Designing a minibinder against a site-specific integrase

This site on a site-specific integrase from Enterobacteriaceae poses a problem of mixed chemistry: leucine, alanine and tyrosine side chains lie between charged residues, so a binder must cover a greasy helical surface while accommodating its polar borders. The design was an 84-residue helical minibinder. All structures were models, and computation, not experiment, decided whether a change strengthened binding, weakened it or left it alone.

Target sequence: MEWLRFLEVAGQADIRTRFMLALAYDCGLRREELCTVATGDIDPSQRLLTVRAEHTKNRFGRVVPYSPVTGELYTAWLTERRML

Starting binder: SELGLIANIIFEIIMTPDEIYAEEAEKKIKELEKEIKKAGVSDTILSLYQDLRNIFDEDPDDIDSTFDALVKLGGRVLHALANQ

Backbone model:
């Protein structure tokens, strides 16, 4: 059972893809914002993303909610990472 | 699934290196078109694909505008995938 579950997670190579797309869509991310998202920026209990504008002269950050579907994808991705 | 494959292609376009973007994104957009036609997607997804195509064709080197179109299309595709 554990081995079969491991294979299922490893075979979901597109979970990261689905999560990143869903997050960018829900949060209205710019390309560079998406590329710099770290797990420390994500609050999965509240489904909030902290978006940093580190490279603009105004440096406006924001906190943006994401959908339950994106939350499910995040959980699946974390599970995949732990198994790899 | 057909929608899952479409989502993966969209993300591959997003991740195309800047140095070879116009040429490689063109190839992947052609592949995307084939898969969208094969999948029988909604009119909304077809319209967003056409928007992506028009934006990319106008300026293949405008990575940021193409990114915005890809995220809109990808988000709608993922929404459809979640509702299967």
């Amino acid at each position: 059972m554990e081995w079969l579950r491991f294979l299922e997670v490893a075979g979901q190579a597109d979970i990261r893809t689905r999560f990143m797309l869903a997050l960018a869509y829900d949060c209205g991310l710019r390309r560079e914002e998406l590329c710099t998202v770290a797990t420390g920026d994500i609050d999965p209990s509240q489904r909030l993303l902290t978006v940093r504008a580190e490279h603009t002269k105004n440096r406006f950050g924001r906190v943006v909610p994401y959908s339950p579907v994106t939350g499910e994808l995040y959980t699946a991705w974390l599970t995949e990472r732990r198994m790899l | 699934s057909e929608l899952g494959l479409i989502a993966n292609i969209i993300f591959e376009i997003i991740m195309t290196p800047d140095e070879i973007y116009a040429e490689e994104a063109e190839k992947k957009i052609k592949e995307l078109e084939k898969e969208i036609k094969k999948a029988g997607v909604s009119d909304t997804i077809l319209s967003l694909y056409q928007d992506l195509r028009n934006i990319f064709d106008e300026d293949p080197d405008d990575i940021d505008s193409t990114f915005d179109a890809l995220v809109k299309l990808g988000g709608r595709v993922l929404h459809a995938l979640a509702n299967q």

Initially, Ile10 and Phe11 of the binder's first helix lay against target Leu21. Its fourth helix ran from target Arg31 to Arg18, with Phe67, Val71 and Leu78 covering the surface between. Each variant was made from, and compared with, the baseline, the best design up to that point.

Arg76Glu with Leu81Glu, both in the fourth helix, was predicted to be beneficial. Arg76 had only grazed target Tyr25, whereas Glu76 hydrogen-bonded to it, and Glu81 turned simple packing against target Arg18 into a salt bridge. Either new carboxylate could have supplied the gain. This variant became the baseline.

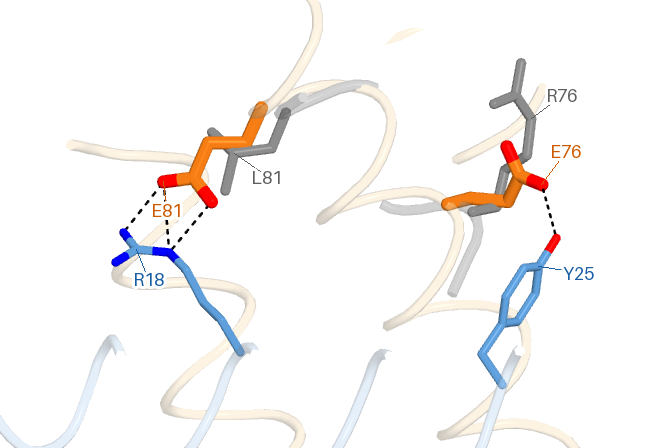
Leu81Glu and Arg76Glu beside target Arg18 and Tyr25, with old side chains gray, new ones orange and target residues blue. These views use one predicted model apiece and draw its polar contacts as dashes; only those that persist from model to model count as bonds in the text.

Val71Trp with Leu78Ile was predicted to be strongly deleterious. Val71 had rested on target Ala24 and Tyr25, and Leu78 on target Arg18, Leu21 and Ala22. The variant could not be placed reliably on the target. An indole may be too large for the valine's space, though the isoleucine could also have contributed.

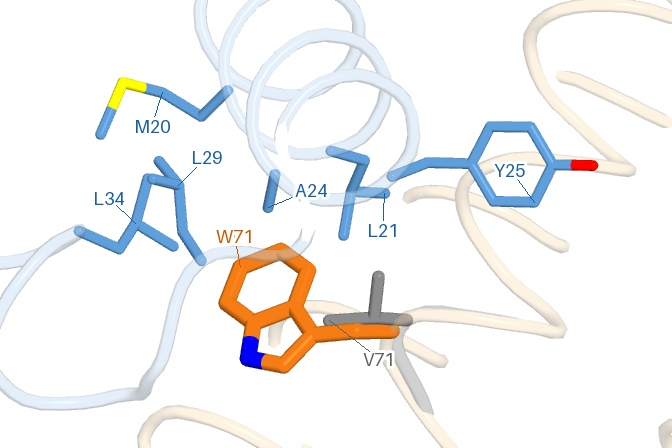
Val71Trp near target Leu21, Ala24 and Tyr25.

For Ile10Gln, Phe11Leu and Val71Phe together, the prediction was also strongly deleterious, and the binding geometry was again uncertain. The replacements made the contact with target Leu21 polar, shrank the side chain on target Thr17 and Met20, and put another large ring at position 71. Their effects could not be separated.

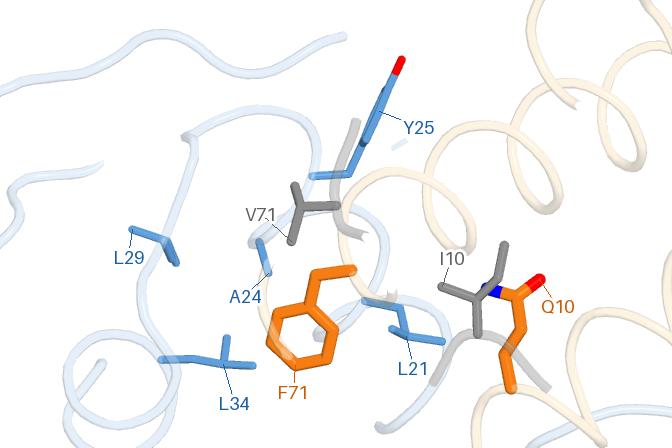
Val71Phe and Ile10Gln with target Leu21, Ala24 and Tyr25.

The combination of Ala7Gly, Lys72Arg and Glu81Arg was predicted to be deleterious. Gly7, like the alanine, only brushed the target, while Arg72 lost a light touch on target Tyr25 and the Glu76 hydrogen bond disappeared. Arg81 found a salt bridge to target Asp14 but brought positive charge beside target Arg18, a plausible cost.

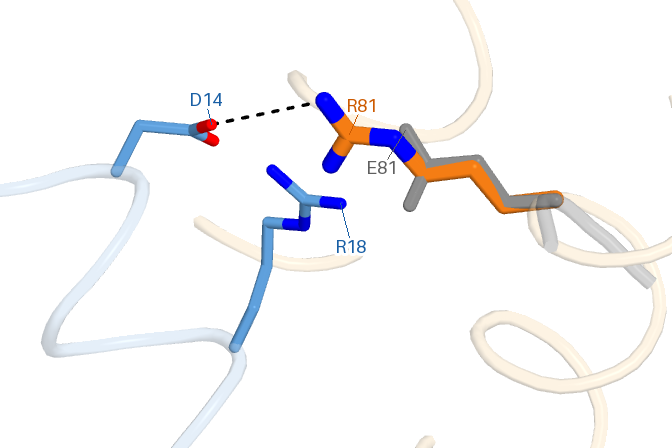
Glu81Arg with target Asp14 and Arg18.

Glu81Asp alone was predicted to be deleterious. The salt bridge to target Arg18 survived, so the contacts did not explain the loss. Aspartate's shorter reach or lower helix propensity may have mattered.

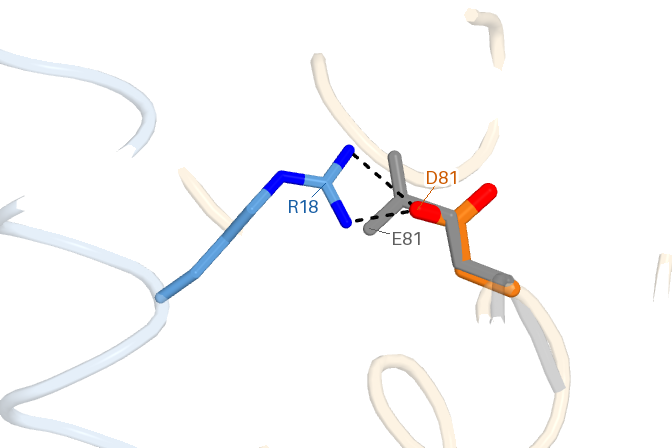
Glu81Asp beside target Arg18.

Pairing Asn8Gln with Glu81Arg gave a deleterious prediction. In the first helix, Asn8 had hydrogen-bonded to target Asp14, which the longer glutamine merely skimmed. Arg81 again traded the salt bridge for like charge near target Arg18, so both replacements removed a polar interaction.

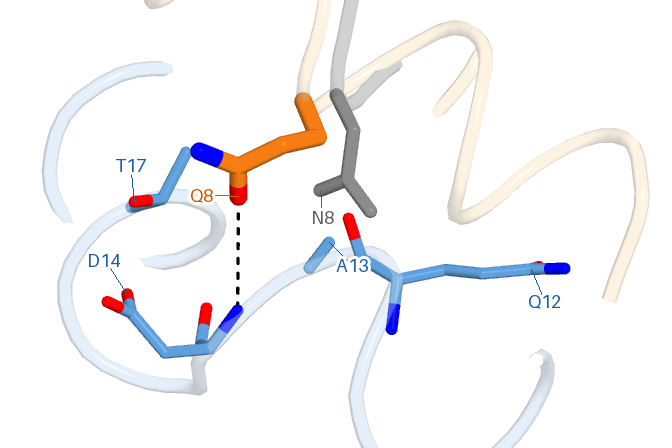
Asn8Gln near target Ala13, Asp14 and Thr17.

Val71Pro was predicted to be severely deleterious. Proline still lay on target Ala24 and Tyr25, but binder His79 lost its contact with that tyrosine. Because proline cannot donate a backbone hydrogen bond, it probably disturbed the fourth helix.

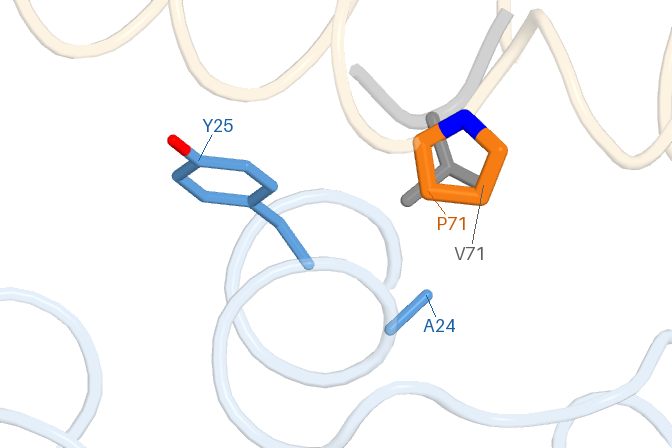
Val71Pro against target Ala24 and Tyr25.

A strongly deleterious effect was predicted for Ala7Asp with Ile10Met. Asp7 gained a salt bridge to target Arg18, while Met10 kept little of the isoleucine's packing on target Leu21. Looser packing, or the cost of putting a charge near that leucine, may have outweighed the new ion pair.

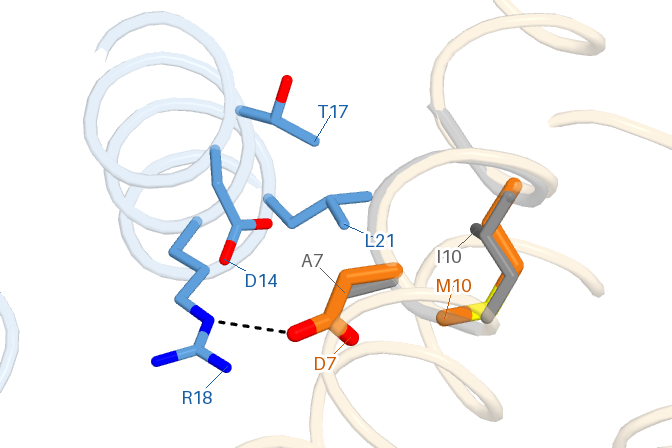
Ala7Asp and Ile10Met with target Asp14, Thr17, Arg18 and Leu21.

Phe67Ile was predicted to be deleterious. The ring in the fourth helix had spanned target Arg30, Arg31 and Leu34, whereas isoleucine reached only Arg31. The smaller, branched side chain apparently covered this patch less well.

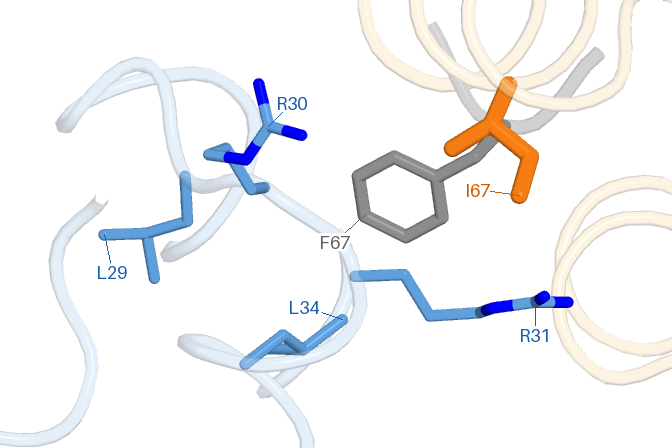
Phe67Ile near target Arg30, Arg31 and Leu34.

His79Met came out neutral in the prediction. Methionine lay against target Tyr25 as histidine had, suggesting that this fourth-helix contact did not require an imidazole. The baseline kept histidine.

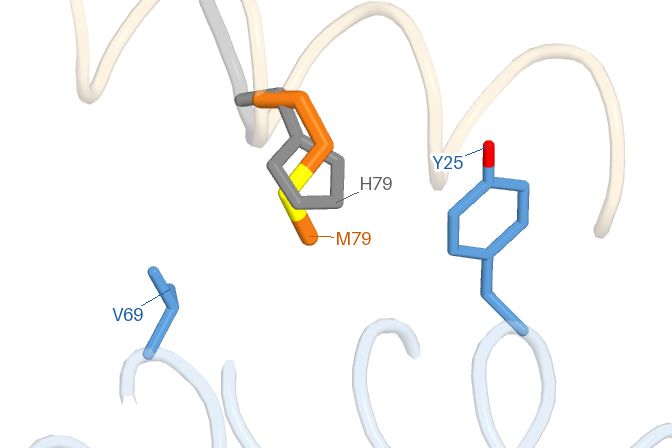
His79Met with target Tyr25 and Val69.

Phe11Ile, Phe67Leu and Glu81Gln were together predicted to be strongly deleterious. Ile11 met target Thr17, Arg18 and Leu21 instead of Thr17 and Met20. Binder Gly4 and Asn8 gained hydrogen bonds to target Arg18, and Ile10 left target Leu21. Meanwhile, Leu67 retained only target Arg31, and Gln81 reduced the salt bridge to a hydrogen bond. The losses presumably dominated, but no single replacement could be blamed.

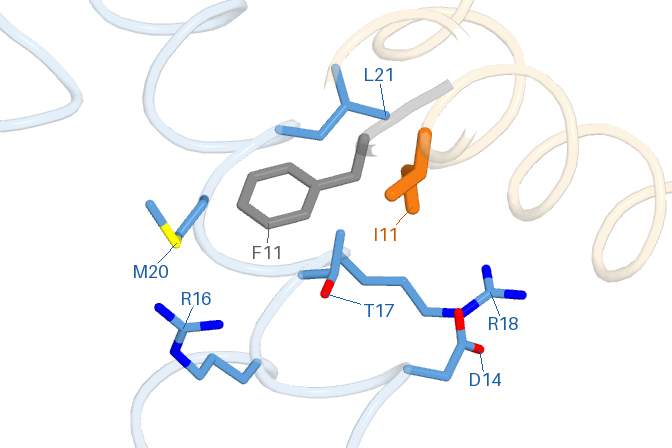
Phe11Ile among target Thr17, Arg18, Met20 and Leu21.

Asp18Phe, Phe67Leu and Leu78Val were jointly predicted to be neutral. Phe18, in a binder loop, exchanged a salt bridge with target Arg31 for packing. Leu67 again reached only that arginine, and Val78 lost target Ala22. The binder shifted, drawing Ile10 off target Leu21 but settling Glu76 on target Tyr25 and His79 on target Val69. Gains may have offset losses, and the baseline was unchanged.

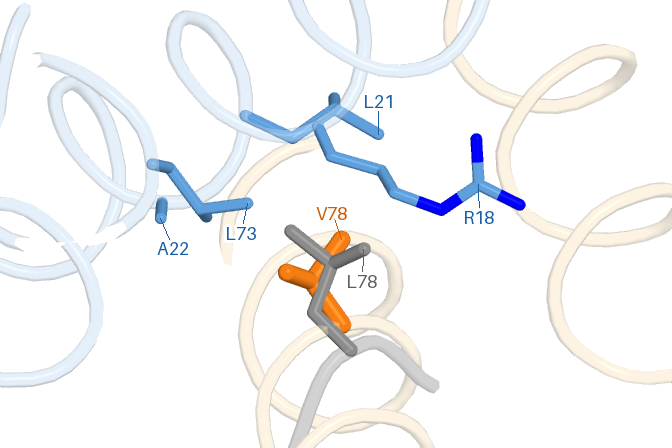
Leu78Val near target Arg18, Leu21 and Ala22.

The prediction for Ile10Leu, Phe11His and Glu81Asp was strongly deleterious. Leu10 had no stable contact, and His11 kept target Thr17 but lost Met20. Asp81 preserved its salt bridge, though it had already been unfavorable alone. Weaker hydrophobic packing by the first helix probably added to that cost.

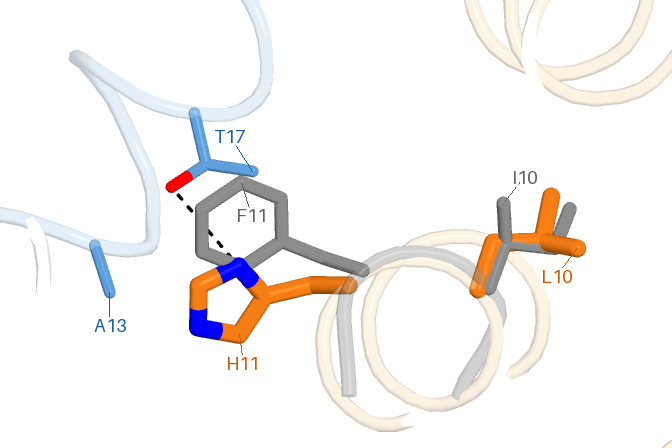
Phe11His and Ile10Leu near target Ala13 and Thr17, with the old binder laid onto the new pose.

His79Tyr was predicted to be beneficial. Tyrosine kept the contact with target Tyr25, extended to target Val69 and hydrogen-bonded to target Asp26 and Ser67. Binder Glu76 and Ala82 also gained packing, on target Tyr25 and Val69 respectively. A ring tipped with a hydroxyl seemed to suit this partly polar patch in a way that histidine and methionine had not. The variant became the baseline.

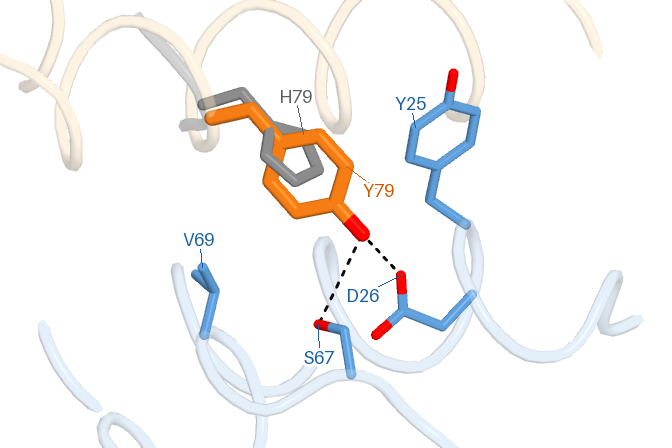
His79Tyr with target Tyr25, Asp26, Ser67 and Val69.

A neutral effect was predicted for Thr16Ile, Gln50Lys and Leu70Ala. Loop position 16 only grazed target Arg31 with either side chain, and positions 50 and 70, in the third and fourth helices, made no lasting target contact before or after. None was retained.

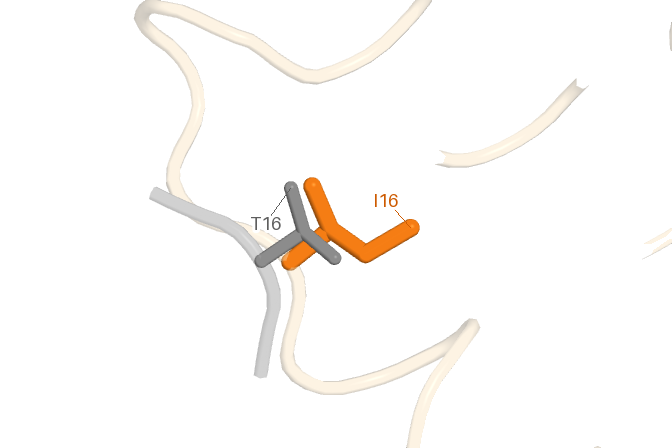
Thr16Ile, with no target residue close enough to be drawn.

Met15Gln, in the first helix, was predicted to be neutral. Neither side chain engaged the target steadily, and the baseline stood.

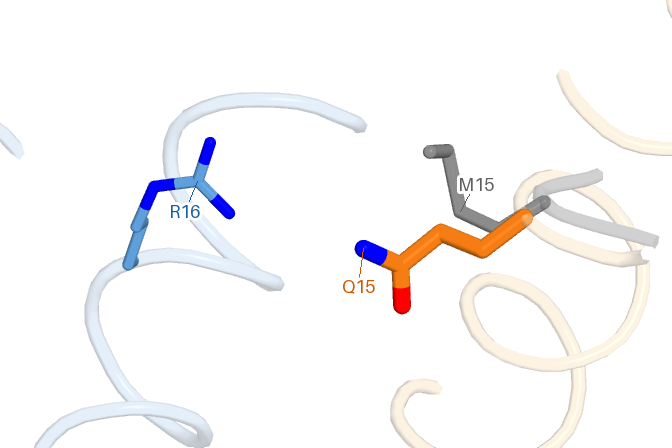
Met15Gln with target Arg16.

Phe11Ile, Met15Gln and Tyr49Phe together were predicted to be beneficial. Ile11 again met target Thr17, Arg18 and Leu21, accompanied by hydrogen bonds to Arg18 from the Gly4 backbone and Asn8. Gln15 now reached target Leu7, Val71 added target Leu21, and position 49, in the third helix, stayed out of contact. In exchange, Ile10 left target Leu21, Phe67 left target Arg30, and Tyr79 lost its hydrogen bond to target Ser67. Since Met15Gln alone had been neutral, Phe11Ile was the likeliest driver, this time with Phe67 and Glu81 intact, but it was never tested alone. All three replacements entered the baseline.

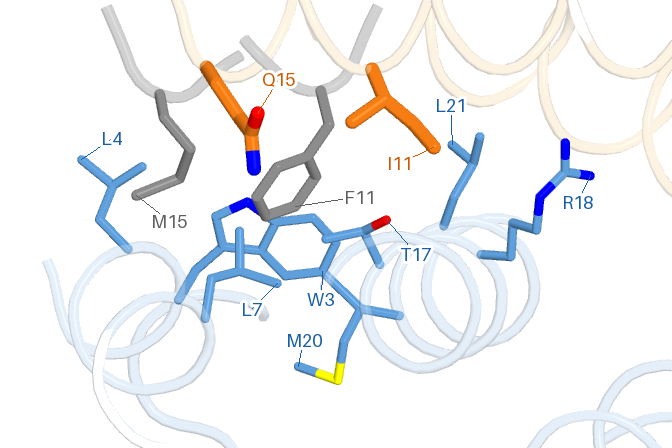
Phe11Ile and Met15Gln with target Leu7, Thr17, Arg18, Met20 and Leu21.

Asn8Leu, Lys72Pro and Glu76Tyr drew a strongly deleterious prediction. Leu8 could not hydrogen-bond to target Arg18, and the Gly4 bond went too. Lys72 and Glu76 had both lain on target Tyr25, the glutamate also hydrogen-bonding to it, but their replacements scarcely reached it, and Ala82 left target Val69. Lost polar contacts and another proline in the fourth helix were both plausible causes.

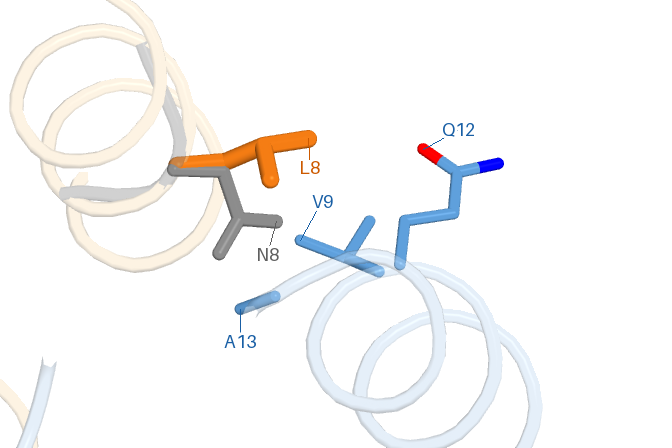
Asn8Leu near target Val9, Gln12 and Ala13, with the old binder laid onto the new pose.

The best design therefore carried Phe11Ile, Met15Gln, Tyr49Phe, Arg76Glu, His79Tyr and Leu81Glu. It was predicted to be far better than the starting binder, with a confidently modelled interface.

Final binder: SELGLIANIIIEIIQTPDEIYAEEAEKKIKELEKEIKKAGVSDTILSLFQDLRNIFDEDPDDIDSTFDALVKLGGEVLYAEANQ

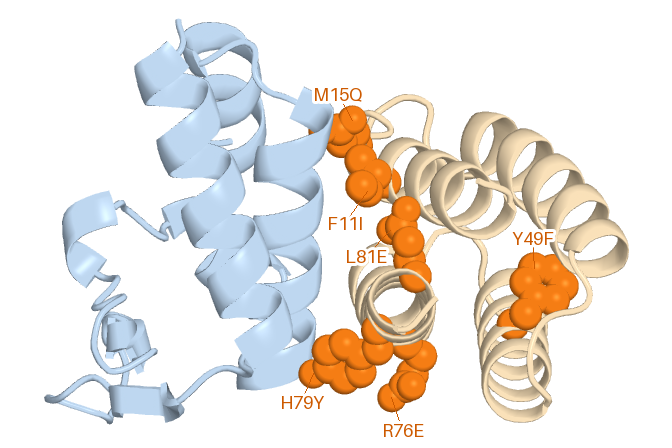
The final complex, with the target pale blue, the binder pale orange and side chains that differ from the start as orange spheres.

For this target, the predictions favor a hydrophobic center of modest side chains: binder Ile11, Val71 and Leu78 around target Leu21. Toward one end they favor an aromatic ring at binder position 67 over target Arg31 and Leu34, with Ile63 and Asp18 also engaging that arginine. At the other, target Arg18 is best met by glutamate at position 81, supported by hydrogen bonds from Asn8 and the Gly4 backbone. Around target Tyr25, the preferred arrangement has Lys72, a hydrogen-bonding Glu76, and a tyrosine at 79 that also reaches target Asp26 and Val69.

The predictions argue against proline in the fourth helix, isoleucine at 67 and aspartate at 81. Large rings at 71 and arginine at 81 also look unfavorable, although they appeared only in combinations. An added salt bridge did not guarantee a predicted gain, and polar contacts seem most useful when the packing beside them is preserved.